# Reshaping a nanobody against the LRIT1 fibronectin type-III domain

A phenylalanine sat in one loop of the target site, near a histidine and a methionine, while a second loop offered a valine and a proline. The target was the fibronectin type-III domain of human leucine-rich repeat, immunoglobulin-like domain and transmembrane domain-containing protein 1 (LRIT1), and the binder was a 123-residue nanobody.

Target sequence: MVRSVKVVGDTYHSVSLVWKAPQAKNTTAFSVLYAVFGQHSMRRVIVQPGKTRVTITGLLPKTKYVACVCVQGLVPRKEQCVIFSTNEV

Starting nanobody: QVKLEESGGGSVQAGGSLRLSCAASGHTISNYIVGWFRQVPGKEREGVARIDTSDGSTWYADSVRDRFTISQDNAKNTVYLQMNSLKLEDTAIYYCTLGLGFSRGDSPLFVVWGQGTQVTVSS

Folding the sequences together gives this model.
Amino acid sequence: MVRSVKVVGDTYHSVSLVWKAPQAKNTTAFSVLYAVFGQHSMRRVIVQPGKTRVTITGLLPKTKYVACVCVQGLVPRKEQCVIFSTNEV
Amino acid sequence: QVKLEESGGGSVQAGGSLRLSCAASGHTISNYIVGWFRQVPGKEREGVARIDTSDGSTWYADSVRDRFTISQDNAKNTVYLQMNSLKLEDTAIYYCTLGLGFSRGDSPLFVVWGQGTQVTVSS
Repeated sequence: MVRSVKVVGDTYHSVSLVWKAPQAKNTTAFSVLYAVFGQHSMRRVIVQPGKTRVTITGLLPKTKYVACVCVQGLVPRKEQCVIFSTNEV
Repeated sequence: QVKLEESGGGSVQAGGSLRLSCAASGHTISNYIVGWFRQVPGKEREGVARIDTSDGSTWYADSVRDRFTISQDNAKNTVYLQMNSLKLEDTAIYYCTLGLGFSRGDSPLFVVWGQGTQVTVSS
């Protein structure tokens, strides 16, 4: 369901992600999972139904991250993930 | 609903063996990382072993290398941890986990965790 996860903006402490979810209903929520790349601890943000974008804040500068987007309650696939680095301050 | 169910825990004398199983339901383990962590009360969880189900590659913590073996049976959607030559310090709750690996050498992103199974080693 979730596809085409992309970074559309980033700063030294944030990232903006967009995705496509064809056939998603107005009741479909999404999980956005992210972690510093190479670490096993992750954080989760729930994106309310009707939205297919998110800005994640509070990130460390000049740091490599992985973020994945899937329908809430599912396990993301590798193709639903993006690897990005935040900017320098 | 993705669930991981651990089994095979129990009590054993030092020097003995146990085989843990992790059966996944509601999701395939194929093309994911399946791992085992353990936790002693009052301490942080530590990684024990993991297998990349796409290519069979494995990783082991130094403390268990050559004593523990992780393996997969994709037809049964199950991963096993064979634990030989058990020591008192192997006593812990063992957790199965399912995650994503992106690069060799990097820690996977672990998404789903089992409830844990107790392993107790006595002298």

All structures and outcomes here were computed, with each effect judged by comparing predicted interfaces rather than by measurement. Residues are numbered sequentially along each chain, not by an antibody scheme. Each mutant was built on the current lead, the best design so far, and compared with it.

## 1. Asp106Val

Asp106, in the binder's CDR3 loop, lay against target Phe37. Swapping it for valine was predicted to strengthen binding, and this mutant became the current lead. Val106 touched the same ring, probably giving it a more suitable nonpolar partner than a carboxylate.

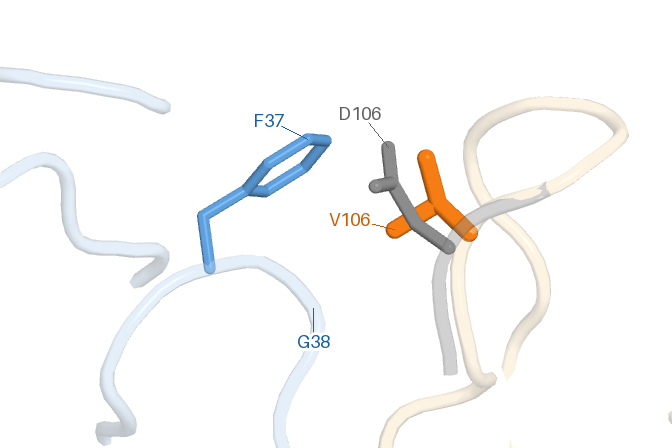
Asp106Val beside target Phe37 and Gly38, with the old side chain gray, the new one orange and target residues blue. Throughout, dashed lines are the polar contacts of just the one model drawn; the text follows the consensus of the predictions, so the two can differ.

## 2. Leu100Glu and Phe102Tyr

In CDR3, Leu100 rested on target Pro76, and Phe102 met target Phe37, Val66 and Cys81. The modelled interface deteriorated sharply with these swaps. The mutant could not be placed reliably, perhaps because both added polarity at nonpolar contacts.

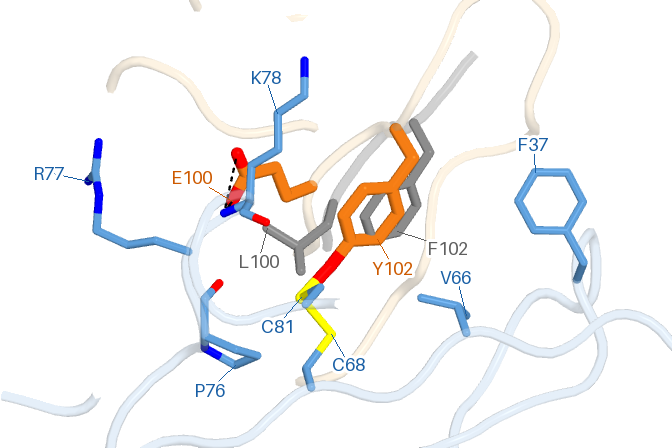
Leu100Glu and Phe102Tyr with target Phe37, Val66, Pro76 and Cys81.

## 3. Tyr32Val and Phe102Pro

CDR1 Tyr32 touched target Val75 and hydrogen-bonded to the Pro76 backbone, while Phe102 covered the patch around target Val66. Replacing both was expected to reduce affinity greatly. No dependable binding geometry emerged, plausibly because two aromatic contacts were removed at once.

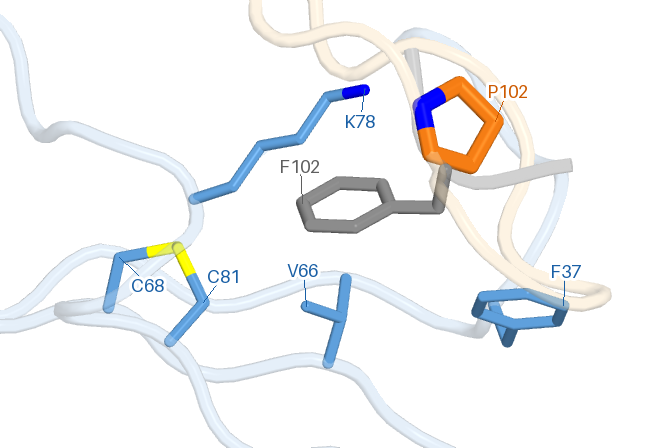
Phe102Pro, overlaid on the earlier design's pose, near target Phe37, Val66 and Cys81.

## 4. Tyr32Phe and Phe110Leu

These swaps removed the hydroxyl from Tyr32, beside target Val75 and Pro76, and shrank CDR3 Phe110, which leaned on target His40. The pair was predicted to be strongly deleterious. Phe32 still met Val75 and Leu110 still met His40, but the hydrogen bond to Pro76 vanished, as did binder Val106's contact with target Phe37. The hydroxyl may have helped position the binder.

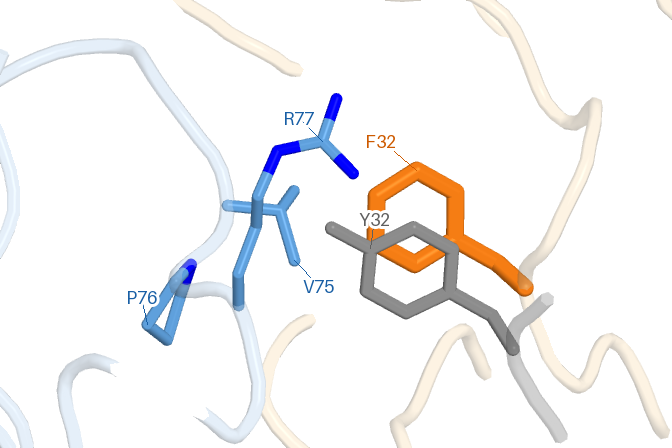
Tyr32Phe with target Val75, Pro76 and Arg77.

## 5. Leu100Met and Phe102Asp

Leu100, against target Pro76, became methionine, and Phe102, against target Phe37, Val66 and Cys81, became aspartate. Predicted binding weakened severely, and the binder's position became uncertain. A charge on that hydrophobic patch seemed the likelier culprit, although the swaps were not separated.

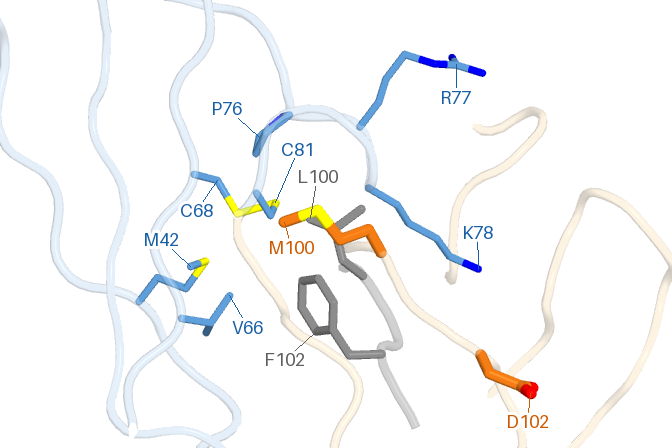
Leu100Met and Phe102Asp with target Val66, Pro76 and Cys81.

## 6. Leu109Asp

CDR3 Leu109 sat against target Met42. Aspartate alone was enough to make the modelled interface deteriorate drastically, leaving no trustworthy pose. A carboxylate is costly to strip of water, and methionine probably offered little in return.

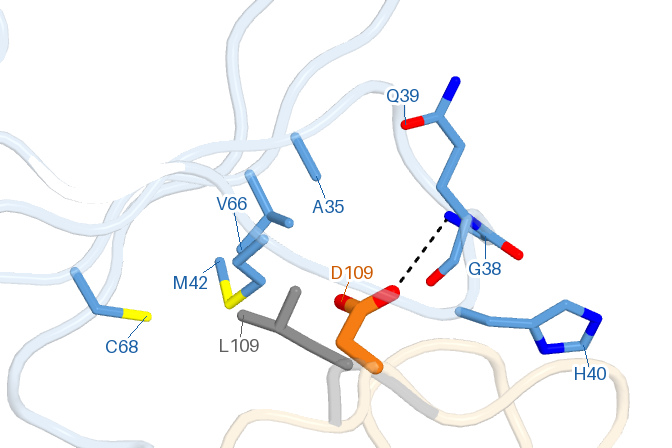
Leu109Asp near target His40, Met42 and Val66.

## 7. Leu100Phe and Phe110Leu

Here the binder gained a ring at Leu100, next to target Pro76, and lost one at Phe110, next to target His40. The combination was expected to reduce affinity substantially.

Phe100 reached target Cys68, Pro76, Lys78 and Cys81, and Leu110 added a backbone hydrogen bond with His40. CDR1 shifted, however: His27 gained contacts with target Leu74 and Val75, and Tyr32 moved its hydrogen bond from Pro76 to Val75. The larger ring may have displaced the binder despite touching more of the target.

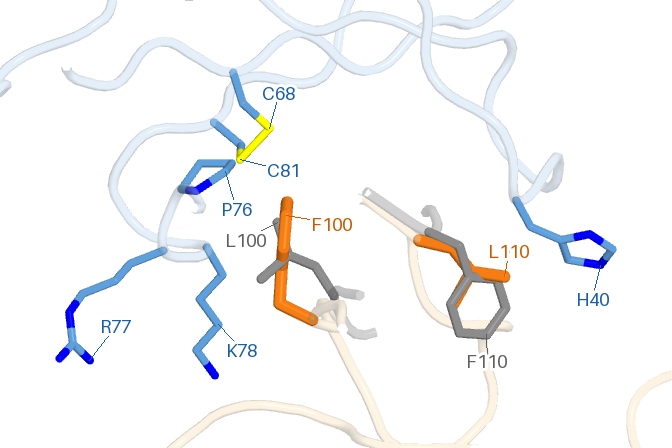
Leu100Phe and Phe110Leu with target His40, Cys68, Pro76, Lys78 and Cys81.

## 8. Phe102Tyr and Leu109Pro

Phe102 faced the target's Val66 patch, and Leu109 faced target Met42. Together, tyrosine and proline were predicted to weaken binding greatly. Without a reliable placement, the contacts could not show which swap was responsible.

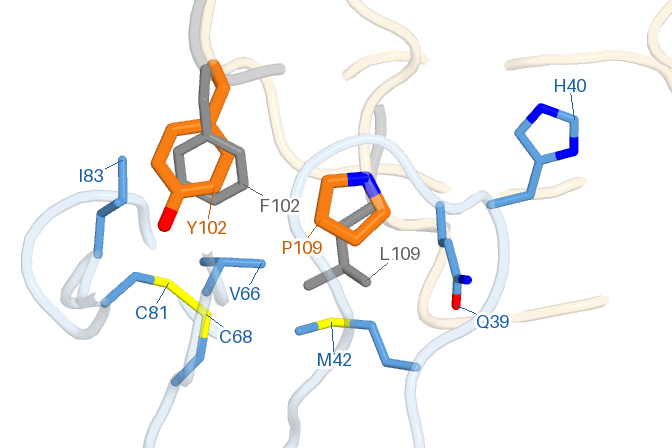
Phe102Tyr and Leu109Pro near target Met42, Val66 and Cys81.

## 9. Leu100Glu and Phe110Thr

Polar residues replaced Leu100 and Phe110, the partners of target Pro76 and His40. The result was predicted to be highly deleterious, with no well-defined pose. Both mutants carrying Glu100 had now behaved this way, suggesting, without proving, that charge was poorly suited there.

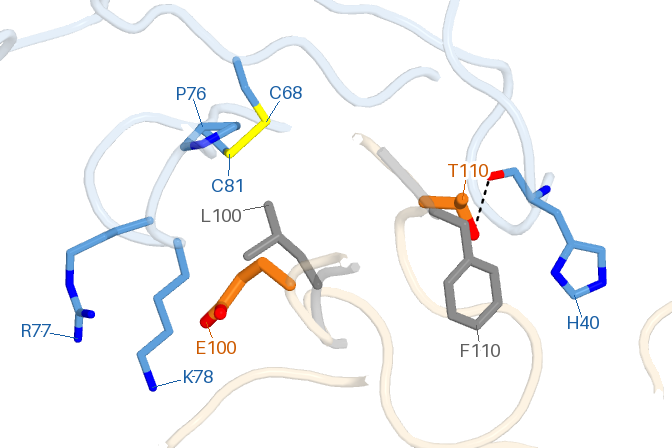
Leu100Glu and Phe110Thr with target His40, Pro76 and Lys78.

## 10. Phe102Tyr and Pro108Thr

Phe102 contacted target Phe37, Val66 and Cys81, whereas CDR3 Pro108 only grazed target Gln39 and His40. With both swaps, the modelled interface deteriorated.

Tyr102 hydrogen-bonded to the target backbone at Gly38 and Gln39 but left Cys81, and the Thr108 backbone bonded to His40. CDR1 gained contacts, while binder Val2, Phe37 and Val106 each lost one. The new hydrogen bonds apparently did not repay the lost packing.

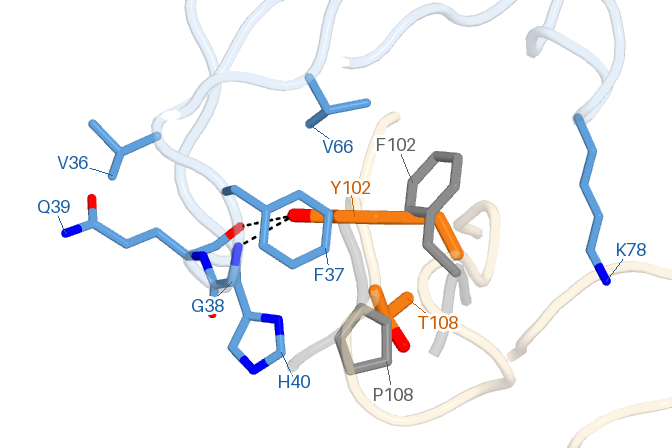
Phe102Tyr and Pro108Thr with target Phe37, Gly38, Gln39, His40 and Val66.

## 11. His27Tyr and Ser107Gly

CDR1 His27 lay against target Val75, and CDR3 Ser107 brushed target Gly38 and His40. This mutant was expected to reduce affinity. Tyr27 kept the Val75 contact, Gly107 only skimmed His40, and binder Val112 replaced Val111 against Val75. Glycine may have loosened CDR3, but the contacts gave no clear explanation.

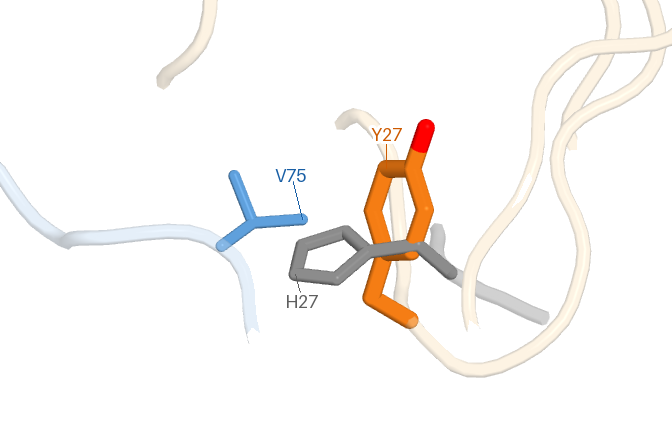
His27Tyr beside target Val75.

## 12. Gly101Glu and Leu109Ile

The backbone of CDR3 Gly101 hydrogen-bonded to target Lys78, and Leu109 touched target Met42. Swapping both was predicted to weaken binding.

Glu101 lost that bond and formed no salt bridge, hardly reaching Lys78. Ile109 met Met42 and Val66, and binder Val2 and His27 gained contacts, but Val111 left target Pro76. Glycine may have allowed a backbone shape that glutamate could not easily adopt.

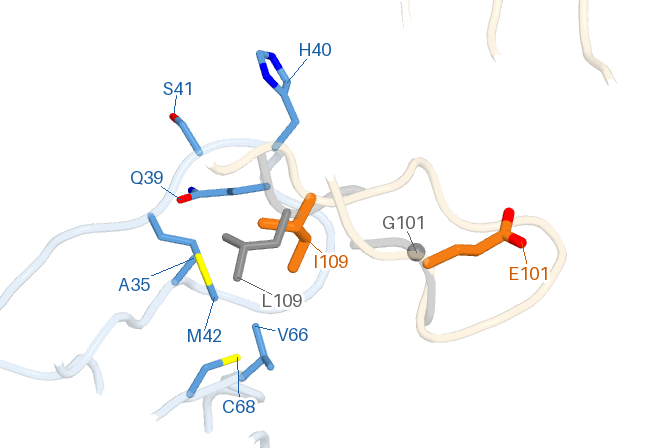
Gly101Glu and Leu109Ile, with target His40, Met42 and Val66 among the residues drawn.

## 13. Tyr32His

Tyr32 combined a contact on target Val75 with a hydrogen bond to Pro76. Histidine in its place was predicted to be deleterious, and made only faint contact with either residue. Like valine and phenylalanine, it probably could not supply both the ring packing and the far-reaching hydroxyl.

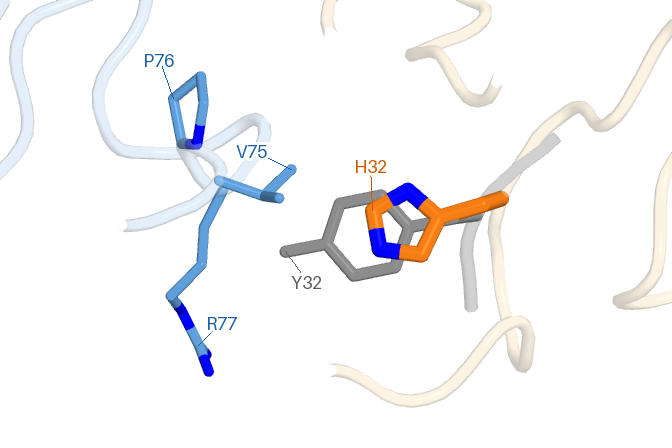
Tyr32His with target Val75, Pro76 and Arg77.

## 14. Phe110Leu

Phe110, which leaned on target His40, was now swapped alone. The change was predicted to be neutral and was not kept. Leu110 preserved the contact and added a backbone hydrogen bond with His40, so a ring seemed unnecessary here. This pointed to Tyr32Phe and Leu100Phe as the main liabilities in mutants 4 and 7.

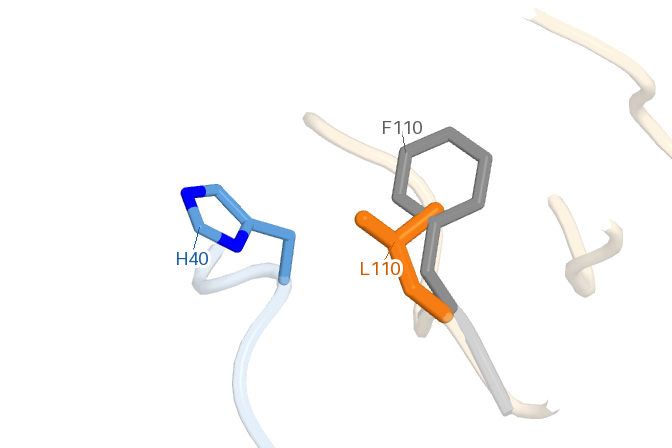
Phe110Leu beside target His40.

## 15. Leu109Pro and Phe110Val

Leu109 and Phe110 touched target Met42 and His40, respectively. Replacing them was expected to enhance affinity, and the mutant became the current lead.

Pro109 met Met42 and Val66, while Val110 touched His40 and bonded to its backbone. Binder Phe102, Val112 and Trp113 gained contacts with target Ile83, Val75 and His40, respectively, although Val111 left target Leu33. Proline and a β-branched valine may have stiffened CDR3 in a favorable shape. Neither could take sole credit, but Pro109 was evidently tolerable in this setting, casting suspicion on Tyr102 in mutant 8.

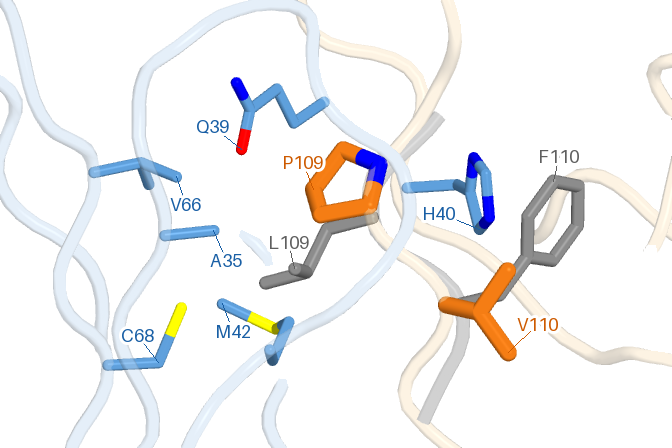
Leu109Pro and Phe110Val with target His40, Met42 and Val66.

## 16. Ser30Arg and Ser107Thr

CDR1 Ser30 had no consistent target partner, and Ser107 lightly touched target Gly38, Gln39 and His40. The modelled interface improved, and both swaps were kept. Thr107 settled against His40, while Val110 lost its packing there but retained its backbone bond. Arg30 made no lasting contact. Threonine's extra methyl group offered a plausible explanation, though it was not tested alone.

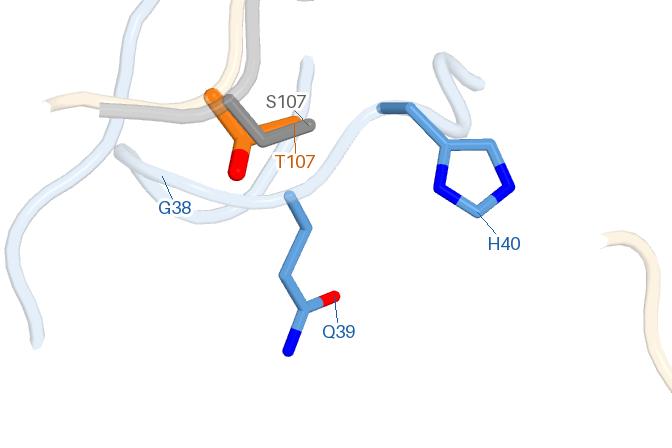
Ser107Thr with target Gly38, Gln39 and His40.

## The resulting design

Mutant 16 was the best overall, carrying Ser30Arg, Asp106Val, Ser107Thr, Leu109Pro and Phe110Val. Its interface was modelled with confidence, and it was predicted to bind far more strongly than the starting nanobody.

Final nanobody: QVKLEESGGGSVQAGGSLRLSCAASGHTIRNYIVGWFRQVPGKEREGVARIDTSDGSTWYADSVRDRFTISQDNAKNTVYLQMNSLKLEDTAIYYCTLGLGFSRGVTPPVVVWGQGTQVTVSS

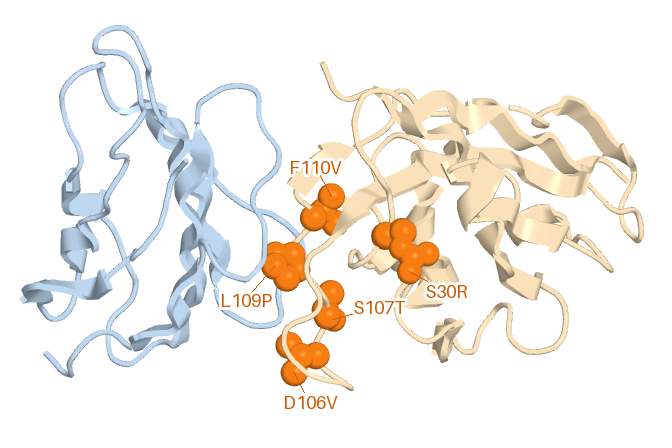
The final complex, with the target pale blue, the binder pale orange and side chains that differ from the start as orange spheres.

## What the target wanted

The predictions favored nonpolar coverage of target Phe37, Val66, Cys81 and Met42, supplied by binder Phe102, Val106 and Pro109. At the target's Val75–Lys78 loop, they favored Tyr32 with its ring and hydroxyl, a medium-sized aliphatic Leu100, and Gly101 with its backbone hydrogen bond. Binder Val2, His27, Val111 and Val112 surrounded target Val75. Around target His40, the preferred arrangement combined compact Thr107 and Val110 with framework Phe37 and Trp113.

The predictions disfavored aspartate at binder position 109 and the loss of Tyr32. Every mutant that altered Leu100, Gly101 or Phe102 also fared worse, though always with a second swap present. Extra bulk or hydrogen bonds offered no predicted advantage when they came at the cost of established contacts.